User: The target is a PIN domain-containing protein from Campylobacterota: MVIDTDTMSYYLRGVESVKEHFIKHQNELASTTINYAEIIYGLTKRDNKKYLPKVEMIFENIKIYDFDKKSATVFATLKVEMQTKGIIVADMDLMIASIAIANGEKIISNNIKHFSKIEKLDVESWVRNV

The starting minibinder is: MSKKVRSISLDLDLMAGFYAKGHSDEKQRKIKKVVLRSDADTEDIKELIKLVKPDTREMRVIIEILKEVLEQLEKEEAEKQ

Predicted structure:
């Protein structure tokens, strides 16, 4: 399961239900290099270095997917599909979704409205269910 | 256990689990012992900090979380008096 940037942010801010899900699914956690970039950007922009050690330890111990040729092919197909339907999805989110689809992973995100527009993507939230 | 102590203890539980996957030594067993005790006190935490060394990045993260738990527990003990 791919942990989206917002879900990681909830973990870092101390949301207990999210922390409990991380522990329960510890051996199934994944993320992407795109999510890593978003997290590091946010921490760097806010000069919020206190979270860096935890972020690095998490990312060192979970599966990290790259935006590779397989994911890029899925992305190109999805982008044409979204354009044909008149649906606008930010390229970064579409890239994350394409990585998850290419690797058979669901996404853990609270941005359900955004990701639910992508039919091939399985999306789950860990915040709203507690 | 206070809500703040519980939240920090969940960090420790996750990080100890990551450490256990990569290591199988006495440090792993002692970290797990603390994690399994939801009622660990300040002396339990101080003893664990003395036993572990900051010899890996993972252990340095775990030590910082242990210090955070200790600080919160000491703050709560002072507030009770």
């Amino acid at each position: 399961m791919v942990i989206d940037t917002d879900t990681m942010s909830y973990y870092l801010r101390g949301v207990e239900s999210v922390k409990e899900h991380f522990i329960k699914h510890q051996n199934e956690l994944a993320s992407t290099t795109i999510n890593y970039a978003e997290i590091i950007y946010g921490l760097t922009k806010r000069d919020n270095k206190k979270y860096l050690p935890k972020v690095e330890m998490i990312f060192e111990n979970i599966k990290i997917y790259d935006f590779d040729k397989k994911s890029a092919t899925v992305f190109a197909t999805l982008k044409v599909e979204m354009q044909t339907k008149g649906i606008i999805v930010a390229d970064m989110d579409l890239m994350i979704a394409s990585i998850a689809i290419a690797n058979g992973e669901k996404i853990i995100s609270n941005n359900i409205k955004h990701f639910s527009k992508i039919e091939k993507l399985d999306v789950e939230s860990w915040v709203r269910n507690v | 256990m206070s809500k703040k102590v519980r939240s920090i203890s969940l960090d420790l539980d996750l990080m100890a689990g990551f450490y256990a996957k990569g290591h199988s030594d006495e440090k792993q067993r002692k970290i797990k012992k603390v994690v399994l005790r939801s009622d660990a006190d300040t002396e339990d935490i101080k003893e664990l900090i003395k036993l572990v060394k900051p010899d890996t990045r993972e252990m340095r993260v775990i030590i910082e979380i242990l210090k955070e738990v200790l600080e919160q527990l000491e703050k709560e003990e002072a507030e009770k008096q």

Where do they meet?

Expert: The binder's first helix lies against target Y11, E16, K19, E20, F22, I23 and Q26, and reaches a second patch around K54, M57, I58 and N61. Its fourth helix also meets that patch. Every structure and binding effect here is computed, not measured.

User: Binder V61, in the fourth helix, rests on target P53 and M57. Is V61Y a good or bad idea?

Expert: Good idea: predicted affinity rises. The tyrosine makes no lasting target contact, but the binder shifts. Its second-helix K30 pairs with target E60, while K33 and V34 meet P53. This repositioning may explain the gain, despite some lost first-helix packing. V61Y joins the baseline.

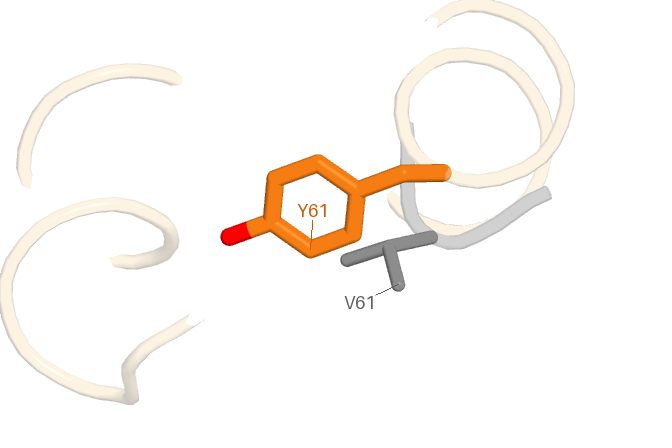
V61Y, with the old binder overlaid on the new pose, shows the old side chain in gray and the new in orange, with no target residue (otherwise blue) near enough to draw. The close-ups each come from a single predicted structure, whose polar contacts are dashed; the text follows the consensus of the predictions, so the two can differ.

User: Binder D13 touches target I23. I claim D13E beats the baseline. Agree or disagree?

Expert: Disagree; the prediction is about equal. Glutamate keeps the charge and the I23 contact, so its extra length apparently adds little.

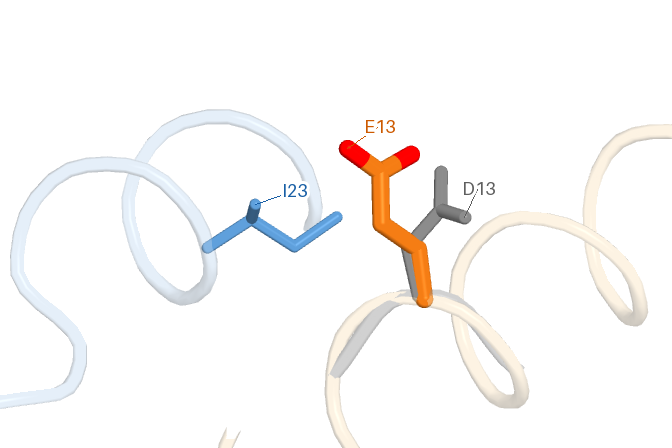
D13E beside target I23.

User: Binder D11 hydrogen-bonds to target Y11 and forms salt bridges with K19 and K54. Would dropping D11N from the candidates mean missing a better binder?

Expert: No, drop it; predicted binding falls sharply, and no reliable pose emerges. Asparagine is similar in size but neutral, suggesting that the two lysines need a negative partner.

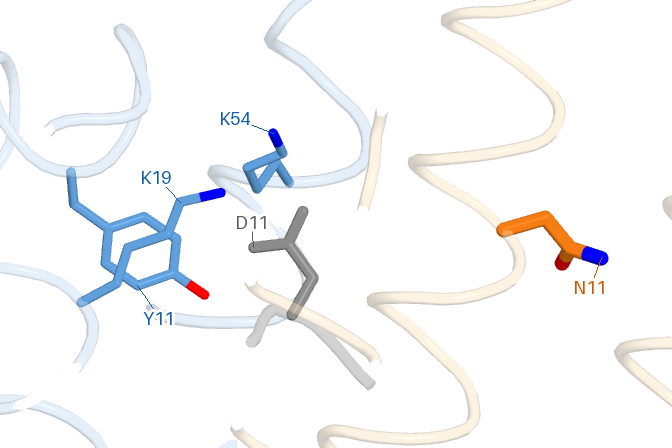
D11N, overlaid on the earlier pose, with target Y11, K19 and K54.

User: Does D11T, replacing that same bridging aspartate, bind better?

Expert: No, it is predicted to be far worse, again without a dependable pose. Threonine's hydroxyl probably cannot stand in for a charged carboxylate.

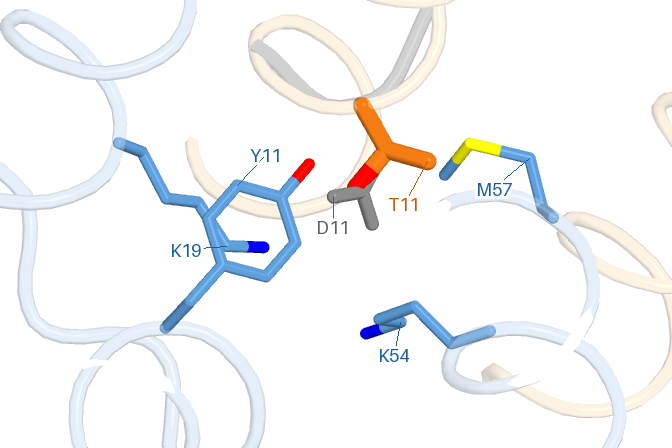
D11T, overlaid on the earlier pose, with target Y11, K19, K54 and M57.

User: Binder S7 hydrogen-bonds to target K19. Any benefit from S7N?

Expert: Yes, a predicted benefit. Asparagine keeps those bonds, lies against target G14 and K19, and adds a hydrogen bond to G14's backbone. Its longer amide seems to anchor the helix to that loop. The baseline becomes S7N/V61Y.

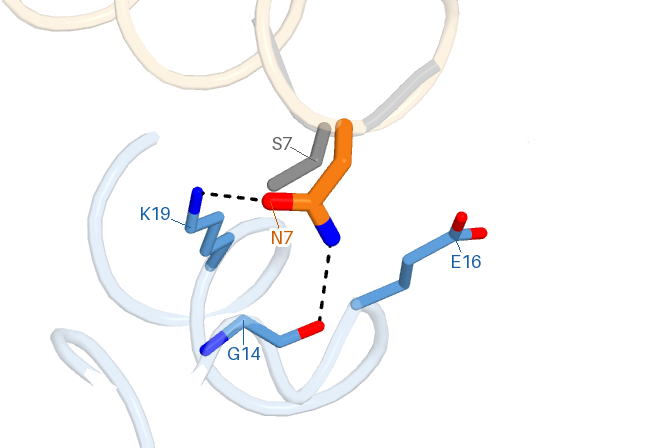
S7N with target G14, E16 and K19.

User: Binder L10 sits against target E16, K19, E20 and I23. Is L10Y likely to strengthen binding?

Expert: No, the model has it much weaker. Tyrosine keeps all four partners and adds hydrogen bonds to E16 and E20. However, binder R6 loses its E20 salt bridge and F18 loses M57 and I58, so the ring may unseat the helix.

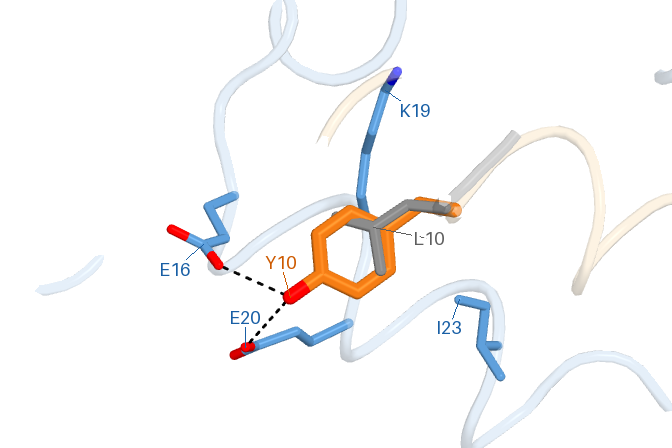
L10Y with target E16, K19, E20 and I23.

User: Back to binder D11, which links target Y11, K19 and K54. D11Y: good or bad idea?

Expert: Bad idea; computed binding drops steeply, with no trustworthy pose. Three neutral replacements of different shapes fare alike, pointing to the lost charge.

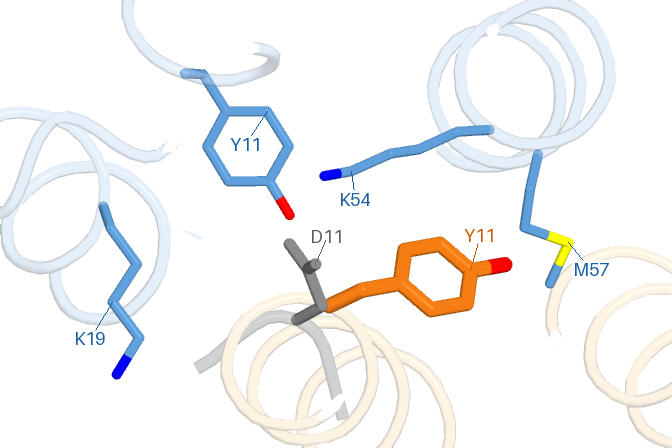
D11Y with target Y11, K19, K54 and M57.

User: Binder R37, in the second helix, hydrogen-bonds to target K49's backbone and touches P53. I claim R37F is an improvement. Agree?

Expert: Disagree; predicted binding is about equal. Phenylalanine rests on target K50 and P53, perhaps offsetting the lost hydrogen bond.

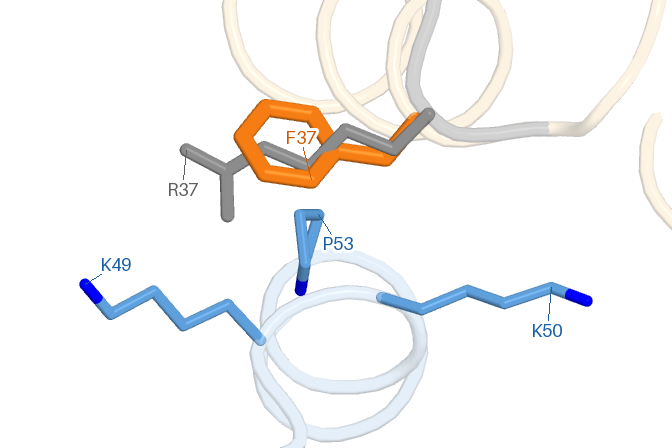
R37F with target K49, K50 and P53.

User: Binder I31 leans on target M57. Would skipping I31M cost me a better binder?

Expert: No, it is expected to bind about the same. Methionine also reaches M57, and although a few contacts elsewhere lapse, either hydrophobic side chain seems adequate.

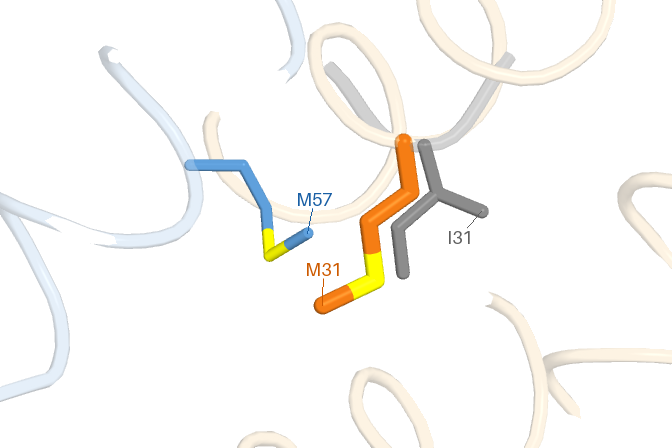
I31M beside target M57.

User: Binder L14 nestles among target Y11, F22, I23 and Q26. Does L14M bind better?

Expert: No, worse in the prediction. Methionine keeps the other three but loses Y11. Its unbranched chain probably fills this largely hydrophobic pocket less snugly.

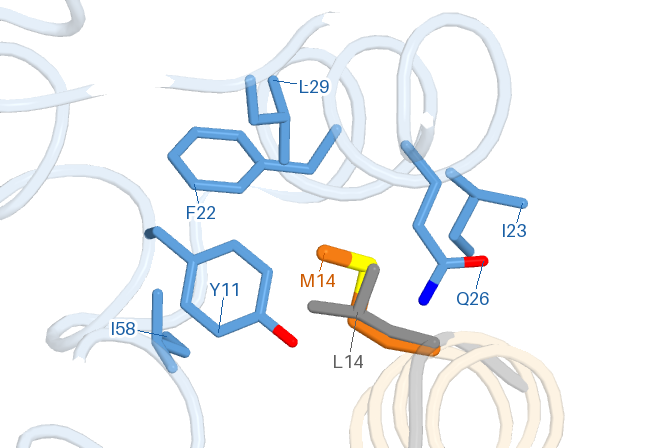
L14M with target Y11, F22, I23, Q26, L29 and I58.

User: Any benefit from L14I, in that same pocket?

Expert: None; it is a large predicted liability. Isoleucine keeps all four partners and adds target K19, so the contacts alone don't explain it. Branching next to the backbone may suit the pocket or the helix poorly.

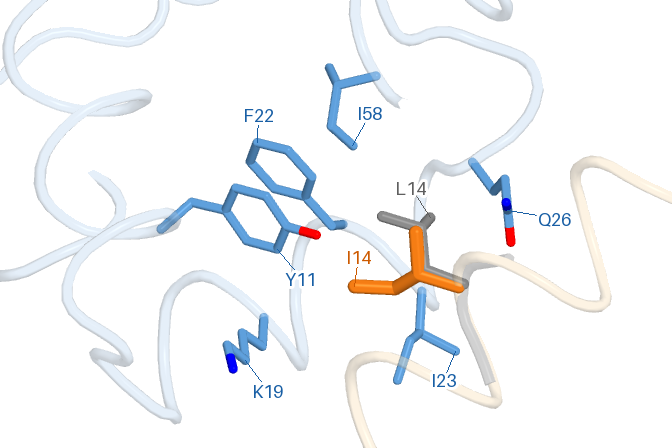
L14I with target Y11, K19, F22, I23, Q26 and I58.

User: Is L10I likely to strengthen binding, where binder leucine spans target E16, K19, E20 and I23?

Expert: No, it probably weakens it greatly. Isoleucine reaches only K19 and I23, and binder L14 loses target F22. With tyrosine also unfavorable, the position seems to need leucine's particular shape.

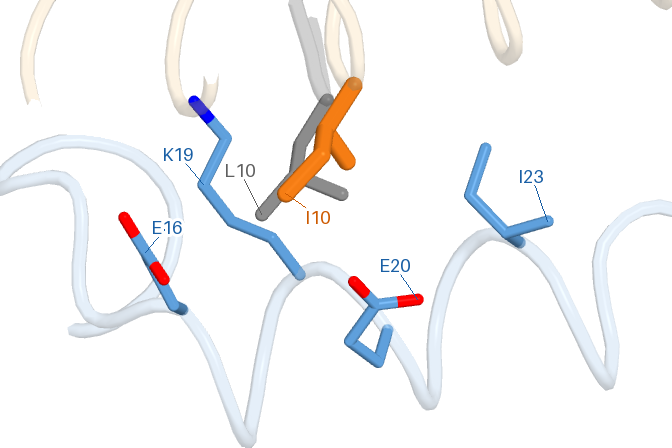
L10I with target E16, K19, E20 and I23.

User: Binder R6 forms a salt bridge with target E20. R6N: good or bad idea?

Expert: Bad idea; modelled binding drops. Asparagine hydrogen-bonds to target E16 but gives up the bridge. This acidic patch likely prefers a long, positive side chain.

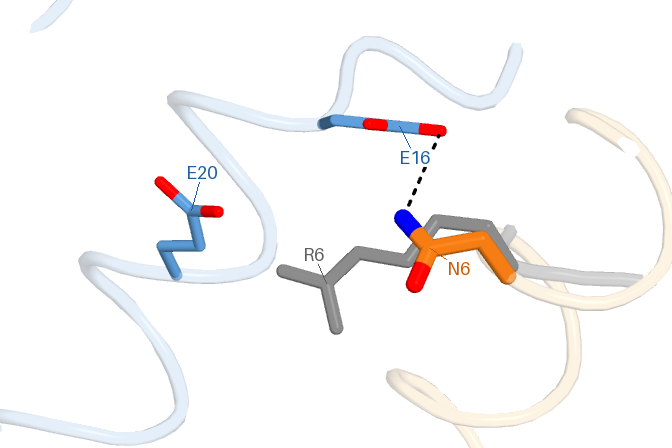
R6N with target E16 and E20.

User: Binder K21 hydrogen-bonds to target N27. I claim K21I beats the baseline. Agree?

Expert: Disagree; it is predicted to bind worse. Isoleucine finds no stable partner, and binder K27 loses target M57 and N61. This polar rim seems to call for reach and a hydrogen-bond donor.

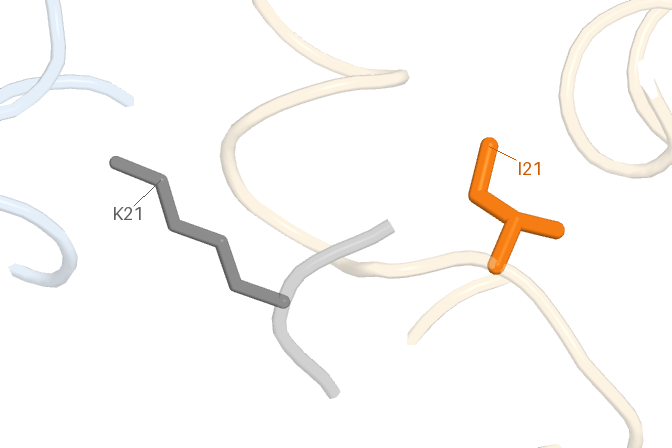
K21I, with the old binder overlaid on the new pose and no target residue near enough to draw.

User: Binder N7 bonds to target K19 and the G14 backbone. Would dropping N7T mean missing a better binder?

Expert: No, drop it; predicted binding declines drastically, with no credible pose. Serine is tolerated here, so losing the amide cannot be the whole reason. Threonine's extra methyl may crowd the site or strain the helix.

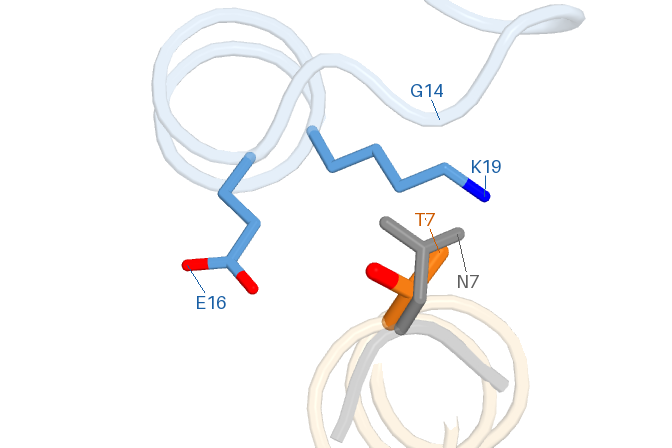
N7T with target G14, E16 and K19.

User: Binder R37 still contacts target P53 and K49's backbone. Does R37N bind better?

Expert: Yes, better by prediction. Asparagine settles against target K50 and hydrogen-bonds to its backbone, while binder K21 gains a bond to N61's backbone. Shedding positive charge near lysines may help, but phenylalanine does that without a gain, so the compact amide probably matters. R37N joins the baseline.

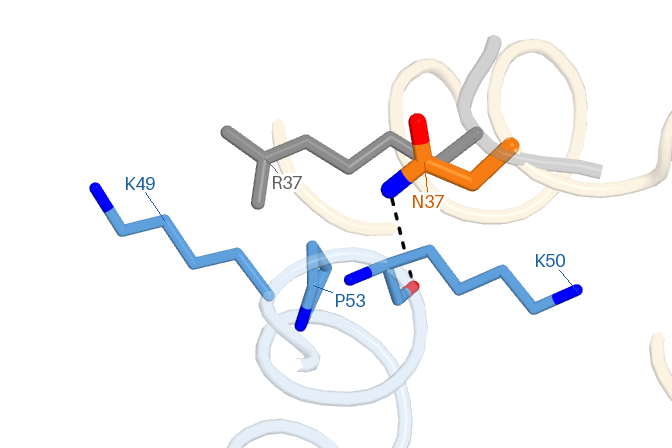
R37N with target K49, K50 and P53.

User: Binder F18 covers target M57, I58, N61 and I62. Any benefit from F18W?

Expert: None; it is a predicted liability. Tryptophan keeps those partners and adds Q26, but binder K21 loses its N61 bond and K27 loses M57. The larger ring may displace its neighbors.

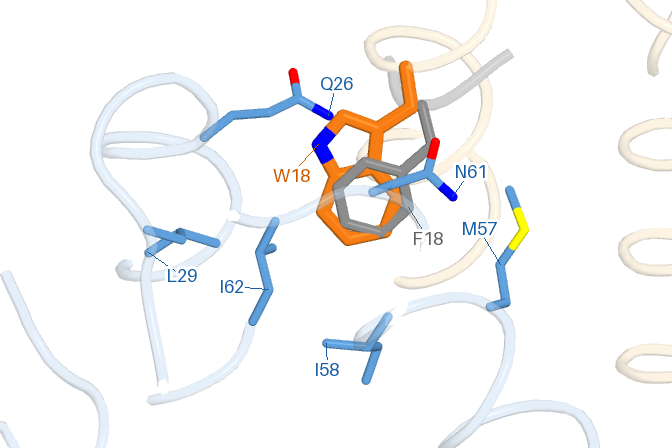
F18W with target Q26, L29, M57, I58, N61 and I62.

User: Which design comes out best overall?

Expert: S7N/R37N/V61Y, predicted to bind far better than the start, with a confidently modelled interface: MSKKVRNISLDLDLMAGFYAKGHSDEKQRKIKKVVLNSDADTEDIKELIKLVKPDTREMRYIIEILKEVLEQLEKEEAEKQ

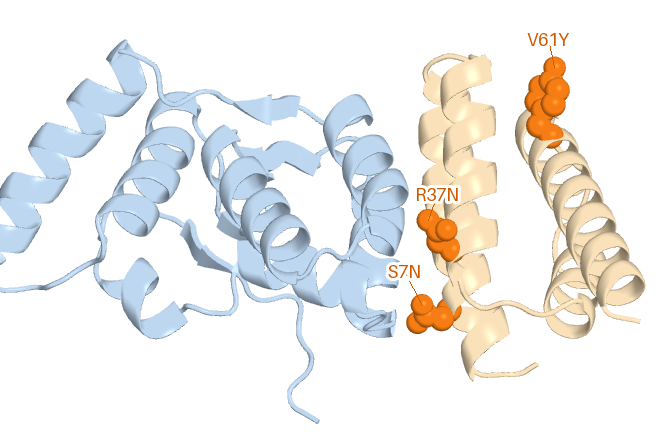
The final complex, with the target pale blue, the binder pale orange and the mutated side chains as orange spheres.

User: What does this target want from a binder?

Expert: The predictions favor a closely fitted first helix. Its polar anchors are arginine at binder position 6 for target E16 and E20, asparagine at 7 for G14 and K19, aspartate at 11 between K19 and K54, and lysine at 21 for the rim. Its hydrophobic face prefers leucine at 10 and 14, around target I23 and F22, and phenylalanine at 18, over M57 and I58.

They also favor the second helix lying along target P53, M57 and E60, a pose that comes with tyrosine at binder position 61, and asparagine at 37 for K50's backbone. Binder positions 13 and 31 tolerate the conservative mutations tried.

The predictions argue against neutralizing binder D11, removing the long basic side chains at 6 and 21, branching next to the backbone at 7, 10 or 14, methionine at 14, and bulkier side chains at 10 or 18, even when they add contacts.